# A nanobody against the surface of methionine sulfoxide reductase MsrA

The nanobody covers a patch of peptide methionine sulfoxide reductase MsrA formed by two helical segments and their adjoining loops. The patch mixes charged side chains with small nonpolar surfaces. All structures and binding effects here are computed predictions, not experimental findings.

Target sequence: MKRIILLILSMMFSFSGFAKPSAKKGGPVSTEVSYLAGGCFWGMEDLIRKLPGIIDVKVGYMGGNVNNATYNIVKTGTSGHAETVKVTFDPSKLKYEDLLLFFFKVHDPTTENRQGNDIGTQYRSEIFYTSEEQKETAERVKARVDKSGAWGKPAVTKIEKAGQFWTAEEYHQDYLVKNPGGYTCHFIRPMTF

Starting nanobody: QVQLQESGGGLVQAGGSLRLSCAASGRTDSIYAMAWFRQTPGKEREFVAAIKWVGGRTLYADSVKGRLTISRGNAKNTVSLQMNVLKPDDTAVYYCAALVIETGSNRPYWGQGTQVTVSS

In silico complex, binder last:
């Protein structure tokens, strides 16, 4: 009876050794997740997906108290959610710090509850961290951005612990791939921090 | 800086199949996705399918799911569109698109298009 359990555990070890690696190195490739809000998630998704080291980008909602968030609820500006991108990346190819530096180049972090012509709490600048290491890095990068003076005003970006990510409707996923030339207020600024 | 050439269009009876192909040349290292769009006279160009250049993730318009398949071709810098169970409503000029990162533009590079005609 106990010997059969040991055989089952050895088979389980074989399965765990192969779960979700995208290996280039001599071991399993780890992935890291970052949640970023910088205004309309169509434009944020479009620019972030192009970075080397990005594995996947999903658009959704985070930071509010409304469960089962939908676009119709979030677009009212009353849910407390931000339009947020879930960024899955290979940290051996793209450092979290460099992802955040890019984040600060592609959206205006100095405006409260808006991004360009998109006005509302859902369009705010916010970093949702998944670990104390991410929190510390986000605080350091935000301070670096402020010290650089590149924006002319301090970033108002919130830095908060990640909560539940509510994946947006399929219509919103990969929107600017499906609709090239579609609406965006995001672009890469030639900034140095 | 990307040039695109479509091939494989033509006339086919309803229920039939065609395979479209698109070859990219020039600055192909800047491509992050390739796509197919289609257009009928008097309408705007509509999305059909796309494939990410790295990783191969595919996207489809709802109107074509299960009937059309985008894939990387066997030849370098090619994509194809396998079109099955074709309907008269699929009659259009089909355009290949290359989606690239360029400063100041989010516009794709377009091919010249290839006509697909589906007869009853």
């Amino acid at each position: 009876m106990k010997r059969i359990i040991l055989l089952i555990l050895s088979m389980m070890f074989s399965f765990s050794g192969f779960a979700k690696p995208s290996a280039k190195k001599g071991g399993p490739v780890s992935t890291e997740v970052s949640y970023l809000a910088g205004g309309c998630f169509w434009g944020m998704e479009d620019l972030i997906r192009k970075l080397p080291g990005i594995i996947d980008v999903k658009v959704g909602y985070m930071g509010g108290n409304v469960n089962n968030a939908t676009y119709n609820i979030v677009k009212t500006g009353t849910s407390g959610h931000a339009e947020t991108v879930k960024v899955t990346f290979d940290p051996s190819k793209l450092k979290y710090e460099d992802l955040l530096l890019f984040f600060f180049k592609v959206h205006d972090p100095t405006t409260e509850n808006r991004q360009g012509n998109d006005i509302g709490t859902q369009y705010r600048s916010e970093i949702f961290y998944t670990s104390e290491e991410q929190k510390e890095t986000a605080e350091r990068v935000k301070a670096r951005v402020d010290k650089s003076g590149a924006w002319g005003k301090p970033a108002v970006t919130k830095i908060e612990k990640a909560g539940q990510f509510w994946t947006a409707e399929e219509y919103h996923q990969d929107y600017l791939v499906k609709n090239p030339g579609g609406y965006t207020c995001h672009f890469i600024r030639p900034m140095t921090f | 800086q990307v040039q695109l050439q479509e091939s494989g269009g033509g006339l086919v009876q309803a229920g039939g199949s065609l395979r479209l192909s698109c070859a990219a040349s020039g600055r192909t290292d800047s491509i992050y996705a390739m796509a197919w769009f289609r257009q009928t006279p008097g309408k705007e160009r509509e999305f059909v399918a796309a494939i990410k250049w790295v990783g191969g993730r595919t996207l489809y318009a709802d109107s074509v799911k299960g009937r059309l398949t985008i894939s990387r071709g066997n030849a370098k810098n090619t994509v194809s569109l396998q079109m099955n169970v074709l309907k008269p409503d699929d009659t259009a000029v089909y355009y290949c698109a290359a989606l690239v990162i360029e400063t100041g533009s989010n516009r794709p590079y377009w091919g010249q298009g290839t006509q697909v005609t589906v007869s009853s």

Numbering runs sequentially along each chain, without an antibody scheme. Every edit is to the binder, and each variant is built on the current lead, initially the starting design.

## CDR contacts across the patch

Flag on Tyr32 to Arg, Arg57 to Lys and Asn106 to Gln together: a predicted loss of affinity. In the lead, Tyr32 (CDR1) hydrogen-bonds to target Asp46 and rests against Arg49 and Lys50. Arg57 (CDR2) forms a salt bridge with target Asp174, and Asn106 (CDR3) hydrogen-bonds to target Lys50. The variant cannot be placed reliably. An arginine facing basic residues may be unfavorable, but the edits cannot be separated.

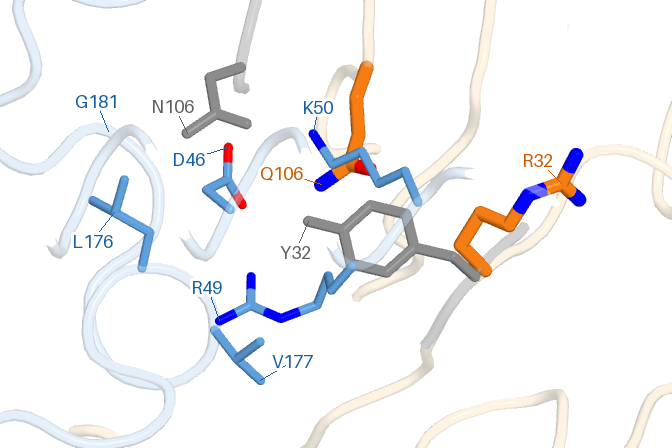
Asn106 to Gln and Tyr32 to Arg, overlaid on the earlier pose near target Asp46, Arg49 and Lys50, with old side chains gray, new ones orange and target residues blue. Dashes in these pictures mark polar contacts in a single prediction; the text goes by what most predictions agree on, which may be fewer bonds.

Relative to the current lead, Leu59 to Tyr is predicted to bind worse. This CDR2 leucine lies against target Asp174 and Val177. With tyrosine the pose is uncertain, perhaps because the larger, polar ring fits that surface less well.

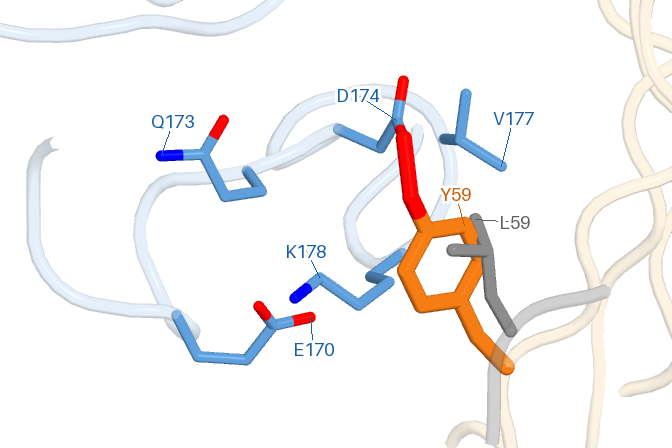
Leu59 to Tyr, with target Asp174, Val177 and Lys178.

With Pro108 to Glu, the modelled association deteriorates. Pro108 in CDR3 sits against target Pro180, and no dependable pose emerges without it. Glutamate brings charge to a nonpolar contact and removes a backbone constraint, either of which could matter.

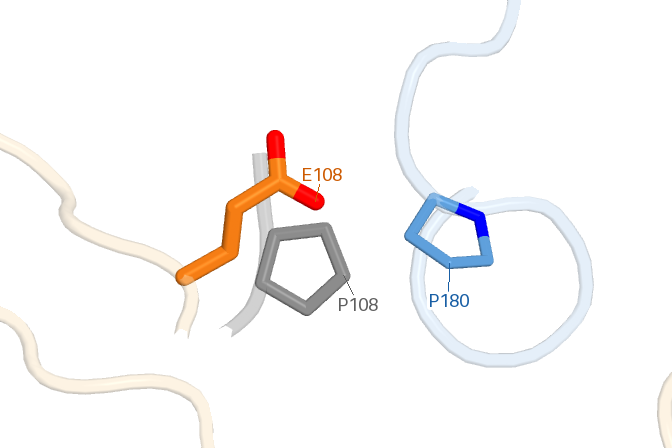
Pro108 to Glu, overlaid on the earlier pose beside target Pro180.

Consider Leu59 to Tyr, Arg107 to Gln and Pro108 to Gln. The predicted affinity is lower than the lead's. Arg107 in CDR3 has no stable contact to lose, but the other edits alter the packing on target Val177 and Pro180, and the placement is unresolved. Tyr59 is unfavorable alone and could suffice to explain this.

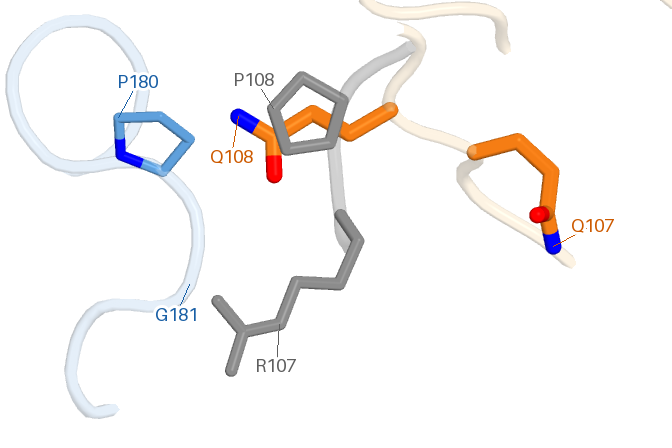
Pro108 to Gln and Arg107 to Gln, overlaid on the earlier pose near target Pro180 and Gly181.

For the variant combining Tyr32 to Trp, Leu59 to Val and Pro108 to Arg, computed binding shows a loss relative to the lead. Tryptophan lacks the hydroxyl that tyrosine can offer target Asp46, valine has less reach toward Val177, and arginine puts a charge by Pro180. With no trustworthy pose, these remain possible causes only.

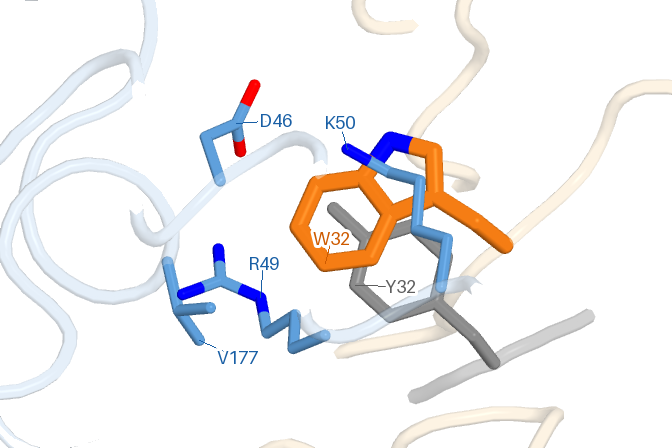
Tyr32 to Trp, with target Asp46, Arg49 and Lys50.

Flag on Leu99 to Gln, Thr103 to Gly and Asn106 to Arg, all in CDR3: affinity is predicted to fall. In the lead, Leu99 contacts target Val177, Asn106 bonds to target Lys50, and Thr103 has no consistent partner. The variant's position is indeterminate, so its contacts offer no explanation.

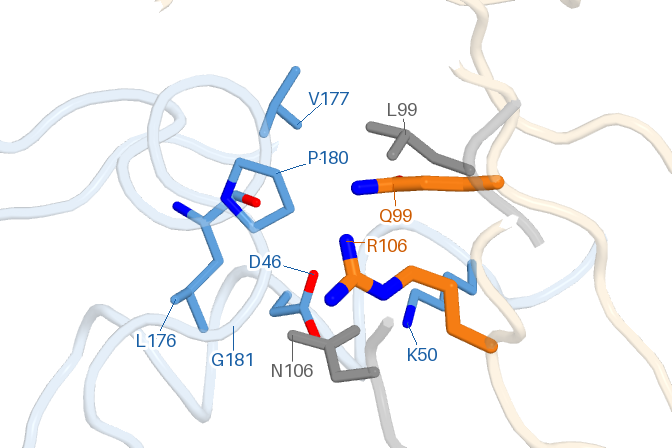
Asn106 to Arg and Leu99 to Gln, overlaid on the earlier pose near target Asp46, Lys50 and Val177.

## Around the target's charged side chains

Compared with the lead, Arg57 to Ala is expected to bind less well. Alanine relieves the like-charge approach to target Lys58 but cannot pair with target Asp174, and the pose becomes unreliable. The salt bridge appears to be worth more than the repulsion costs.

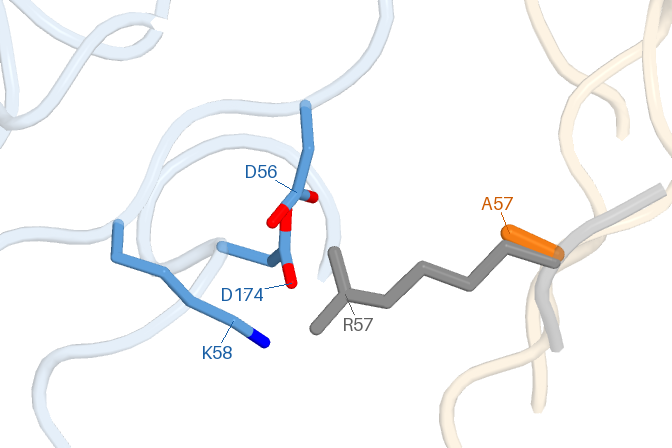
Arg57 to Ala, overlaid on the earlier pose near target Lys58 and Asp174.

With Ala50 to Val, Leu59 to Phe and Ile101 to Phe, the predicted association weakens. In the lead, Ala50 (CDR2) grazes target Val177, Leu59 rests on it, and Ile101 (CDR3) lies along target Lys50. Every replacement is larger, so crowding might explain why no clear binding mode appears.

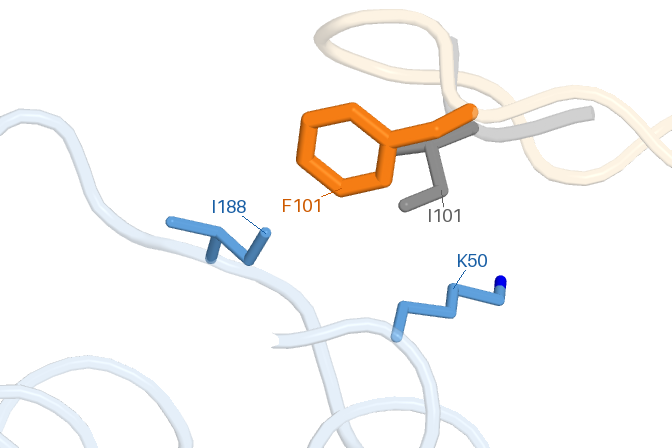
Ile101 to Phe, overlaid on the earlier pose near target Lys50 and Ile188.

Consider Arg57 to Gln, which lowers the computed affinity. Glutamine can donate hydrogen bonds but has no charge to pair with target Asp174, and the placement is again doubtful. Together with the alanine result, this suggests that polarity alone cannot replace arginine.

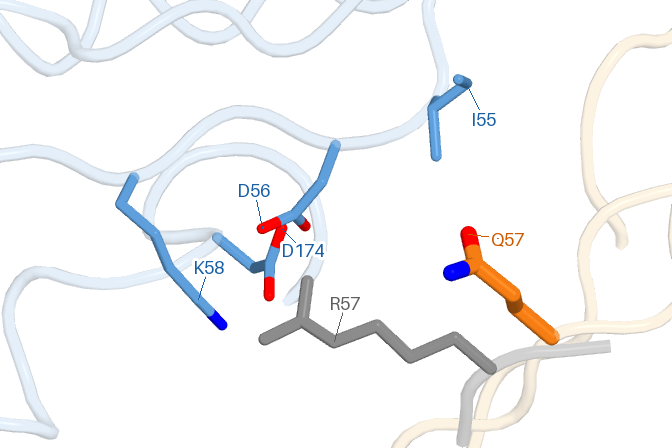
Arg57 to Gln, with target Asp56, Lys58 and Asp174.

Binding of the Asn106 to Phe variant is predicted to fall short of the lead's. Phenylalanine cannot keep the hydrogen bond to target Lys50, and no convincing pose results. A nonpolar ring is probably a poor match for these polar surroundings.

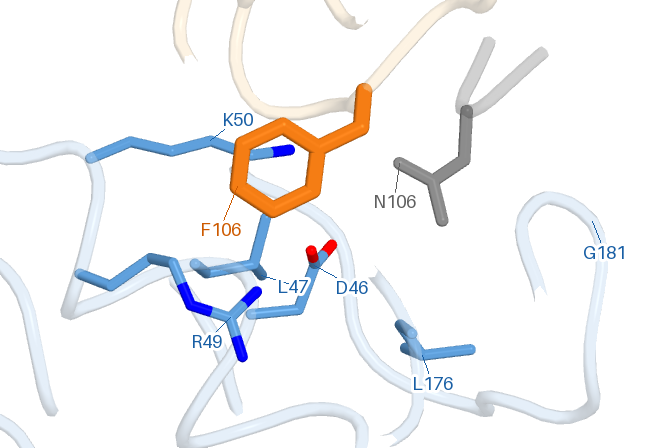
Asn106 to Phe, overlaid on the earlier pose near target Asp46, Arg49 and Lys50.

Flag on Tyr32 to Leu: a modelled drop in affinity. Leucine lacks both the hydroxyl for target Asp46 and the flat ring that lies against Arg49 and Lys50. The pose is uncertain, and either feature could be responsible. The starting design remains the lead.

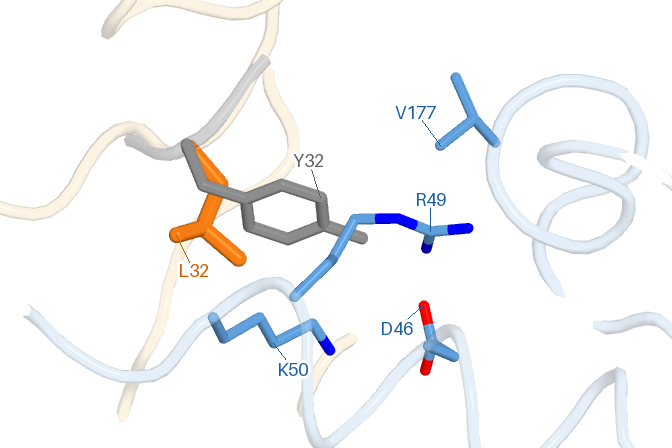
Tyr32 to Leu, with target Asp46, Arg49 and Lys50.

## CDR2 between the helical segments

Relative to the current lead, Lys52 to Phe is predicted to bind far better. The CDR2 lysine only brushes target Ile55, whereas phenylalanine packs against Arg49 and Val177, spanning both helical segments. The likely benefit is that a ring can cover valine and the flat face of arginine without bringing another positive charge.

The pose also shifts. Binder Leu59 moves from target Val177 to Lys178, Asn106 loses its bond to target Lys50, and Arg57 approaches the like charge of target Arg49. This variant becomes the lead.

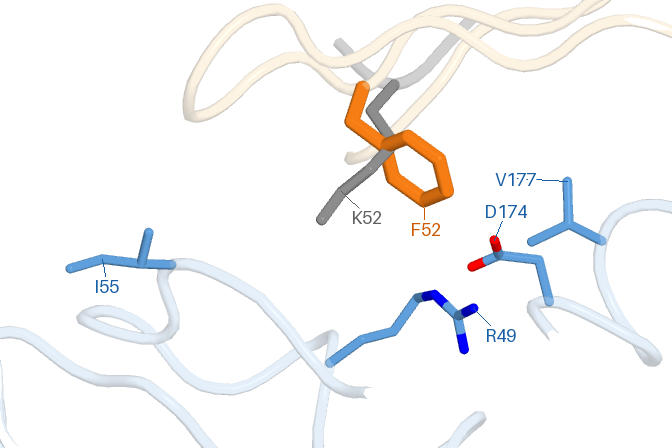
Lys52 to Phe, with target Arg49, Ile55 and Val177.

With Phe52 to Asp, the modelled association deteriorates sharply. The ring that covers target Arg49 and Val177 is gone, and the binder has no well-defined placement. Aspartate could in principle pair with Arg49, but since both lysine and aspartate fare much worse than phenylalanine, the site appears to favor nonpolar packing over either charge.

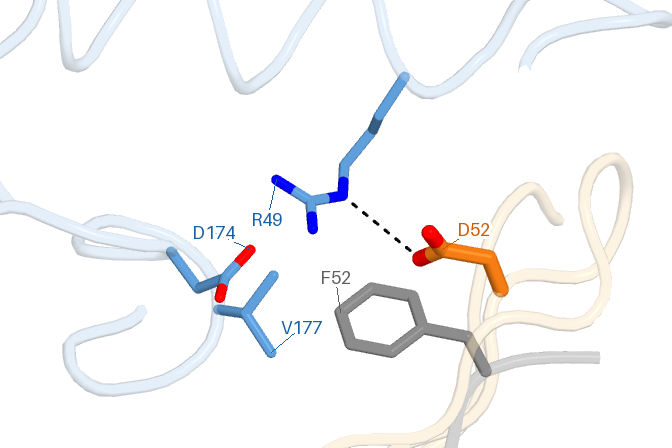
Phe52 to Asp, with target Arg49, Asp174 and Val177.

## CDR3 and its neighbors along the helices and C-terminal loop

Consider Ala33 to Asp, Ser105 to Ile and Asn106 to Arg. Predicted affinity rises above the lead's. Neither Ala33 (CDR1) nor Ser105 (CDR3) has a steady contact beforehand, and Asn106 makes only glancing ones. Asp33 now forms a salt bridge with target Arg49, though it lies near the like charge of Asp46, while Ile105 skims target Phe187. Arg106 pairs with target Asp46, packs against it and against Leu176 and Thr184, and hydrogen-bonds to the backbone of Leu176 and Pro180.

The pose shifts again. Binder Val54 meets target Lys50, framework Trp110 meets Pro180, and Gly104 forms a backbone-to-backbone hydrogen bond with Ile188. Binder Tyr32 leaves target Arg49, and Arg57 escapes the like charges of Arg49 and Lys58. Complementary charge pairing plausibly contributes, though no edit is isolated. Arg106 also appeared in a weaker-ranked variant of the starting design, so its value may depend on context. All three edits are carried forward.

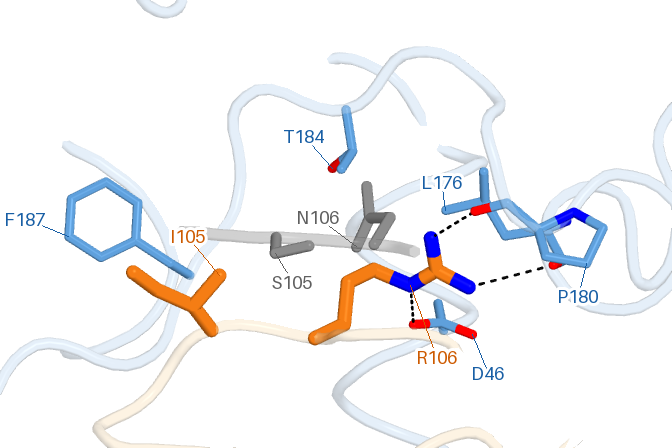
Asn106 to Arg and Ser105 to Ile, with the old binder overlaid on the new pose, near target Asp46, Leu176, Pro180 and Phe187.

For Thr103 to Gly, computed binding is roughly on a par with the lead's. Both residues only graze target Ile188, so the threonine side chain seems to contribute little. Binder Leu59 loses its contact with target Lys178 at no evident cost. The lead is unchanged.

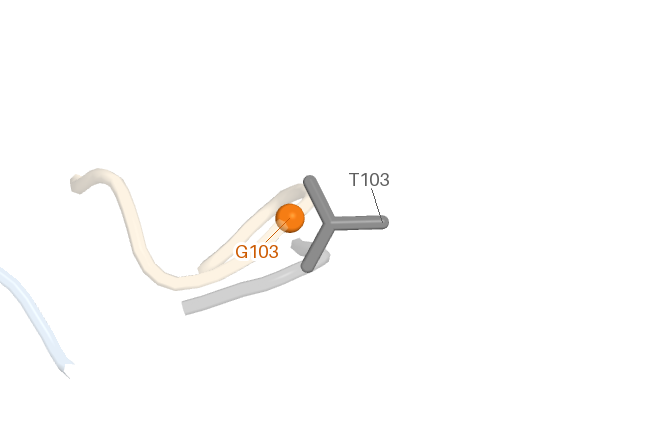
Thr103 to Gly, with no target residue close enough to be drawn.

Flag on Tyr32 to Trp, Arg106 to Ile and Pro108 to Val: a large predicted loss of affinity. Trp32 does not keep tyrosine's contact with target Lys50. Ile106 lies against target Leu47 and Lys50, giving up the Asp46 salt bridge and the backbone hydrogen bonds. Val108 still covers target Pro180, and binder Val54 gains a contact with Pro52. Loss of the arginine's polar network is a likely cause, although the other edits may share in it.

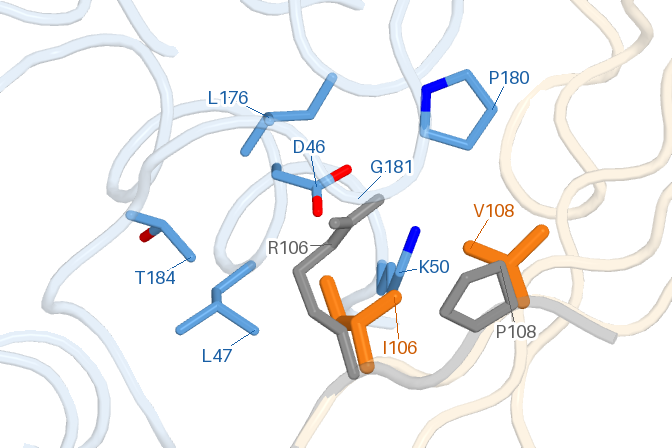
Arg106 to Ile and Pro108 to Val, with target Asp46, Leu47, Lys50 and Pro180.

Relative to the current lead, the combination of Trp53 to Lys, Leu99 to Gln and Thr103 to Gly is predicted to bind better. Position 53 in CDR2 makes no stable contact with either side chain, and position 103 still grazes target Ile188. Leu99, by now only in marginal contact with target Asp46, Arg49 and Lys50, gives way to a glutamine that hydrogen-bonds to the backbone of Leu176. Binder Val54 also gains packing on target Leu51.

Gly103 alone makes little difference, which leaves the new hydrogen bond as a plausible source of the gain, though Lys53 may act indirectly. Gln99, Gly103 and Arg106 together rank worse on the starting design, suggesting that their effect depends on the other edits and the shifted pose. This variant becomes the lead.

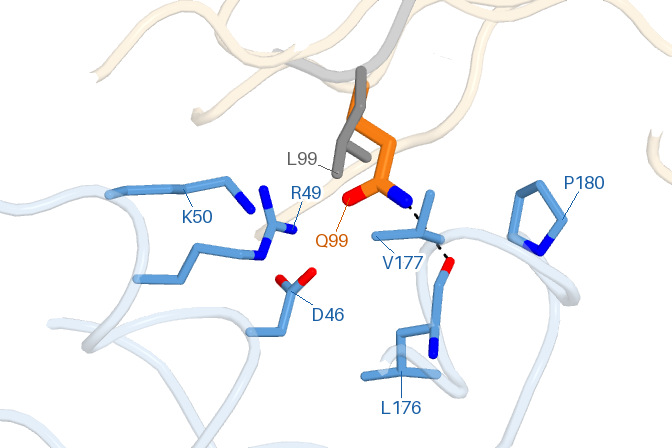
Leu99 to Gln, with target Asp46, Arg49, Lys50 and Leu176.

## The assembled interface

The best design overall carries Ala33 to Asp, Lys52 to Phe, Trp53 to Lys, Leu99 to Gln, Thr103 to Gly, Ser105 to Ile and Asn106 to Arg. It is predicted to bind far better than the start, with a confidently modelled interface.

Final nanobody: QVQLQESGGGLVQAGGSLRLSCAASGRTDSIYDMAWFRQTPGKEREFVAAIFKVGGRTLYADSVKGRLTISRGNAKNTVSLQMNVLKPDDTAVYYCAAQVIEGGIRRPYWGQGTQVTVSS

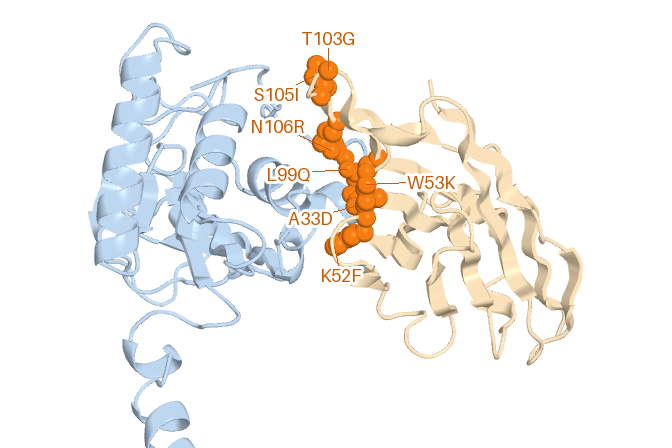
The final complex, with the target pale blue, the binder pale orange and side chains that differ from the start as orange spheres.

The predictions most clearly favor an aromatic ring at binder position 52, against target Arg49 and Val177. Around it they favor matched charges: binder Arg57 with target Asp174, Arg106 with Asp46, and Asp33 with Arg49 and Lys50. Binder Gln99, Gly104 and Arg106 add hydrogen bonds to the target backbone at Leu176, Ile188 and Pro180, respectively. Support for Asp33, Gln99 and Arg106 comes only from combined edits.

Nonpolar packing completes the favored interface. Binder Tyr32, Val54 and Ile101 lie along target Lys50, and Leu59 lies on Asp174 and Val177. Binder Phe37 and Phe47 cover target Lys178, while Phe37, Pro108 and Trp110 surround Pro180.

The predictions disfavor lysine or aspartate at binder position 52. At least in the starting pose, they also disfavor a neutral residue at 57, leucine at 32, tyrosine at 59, phenylalanine at 106 and glutamate at 108.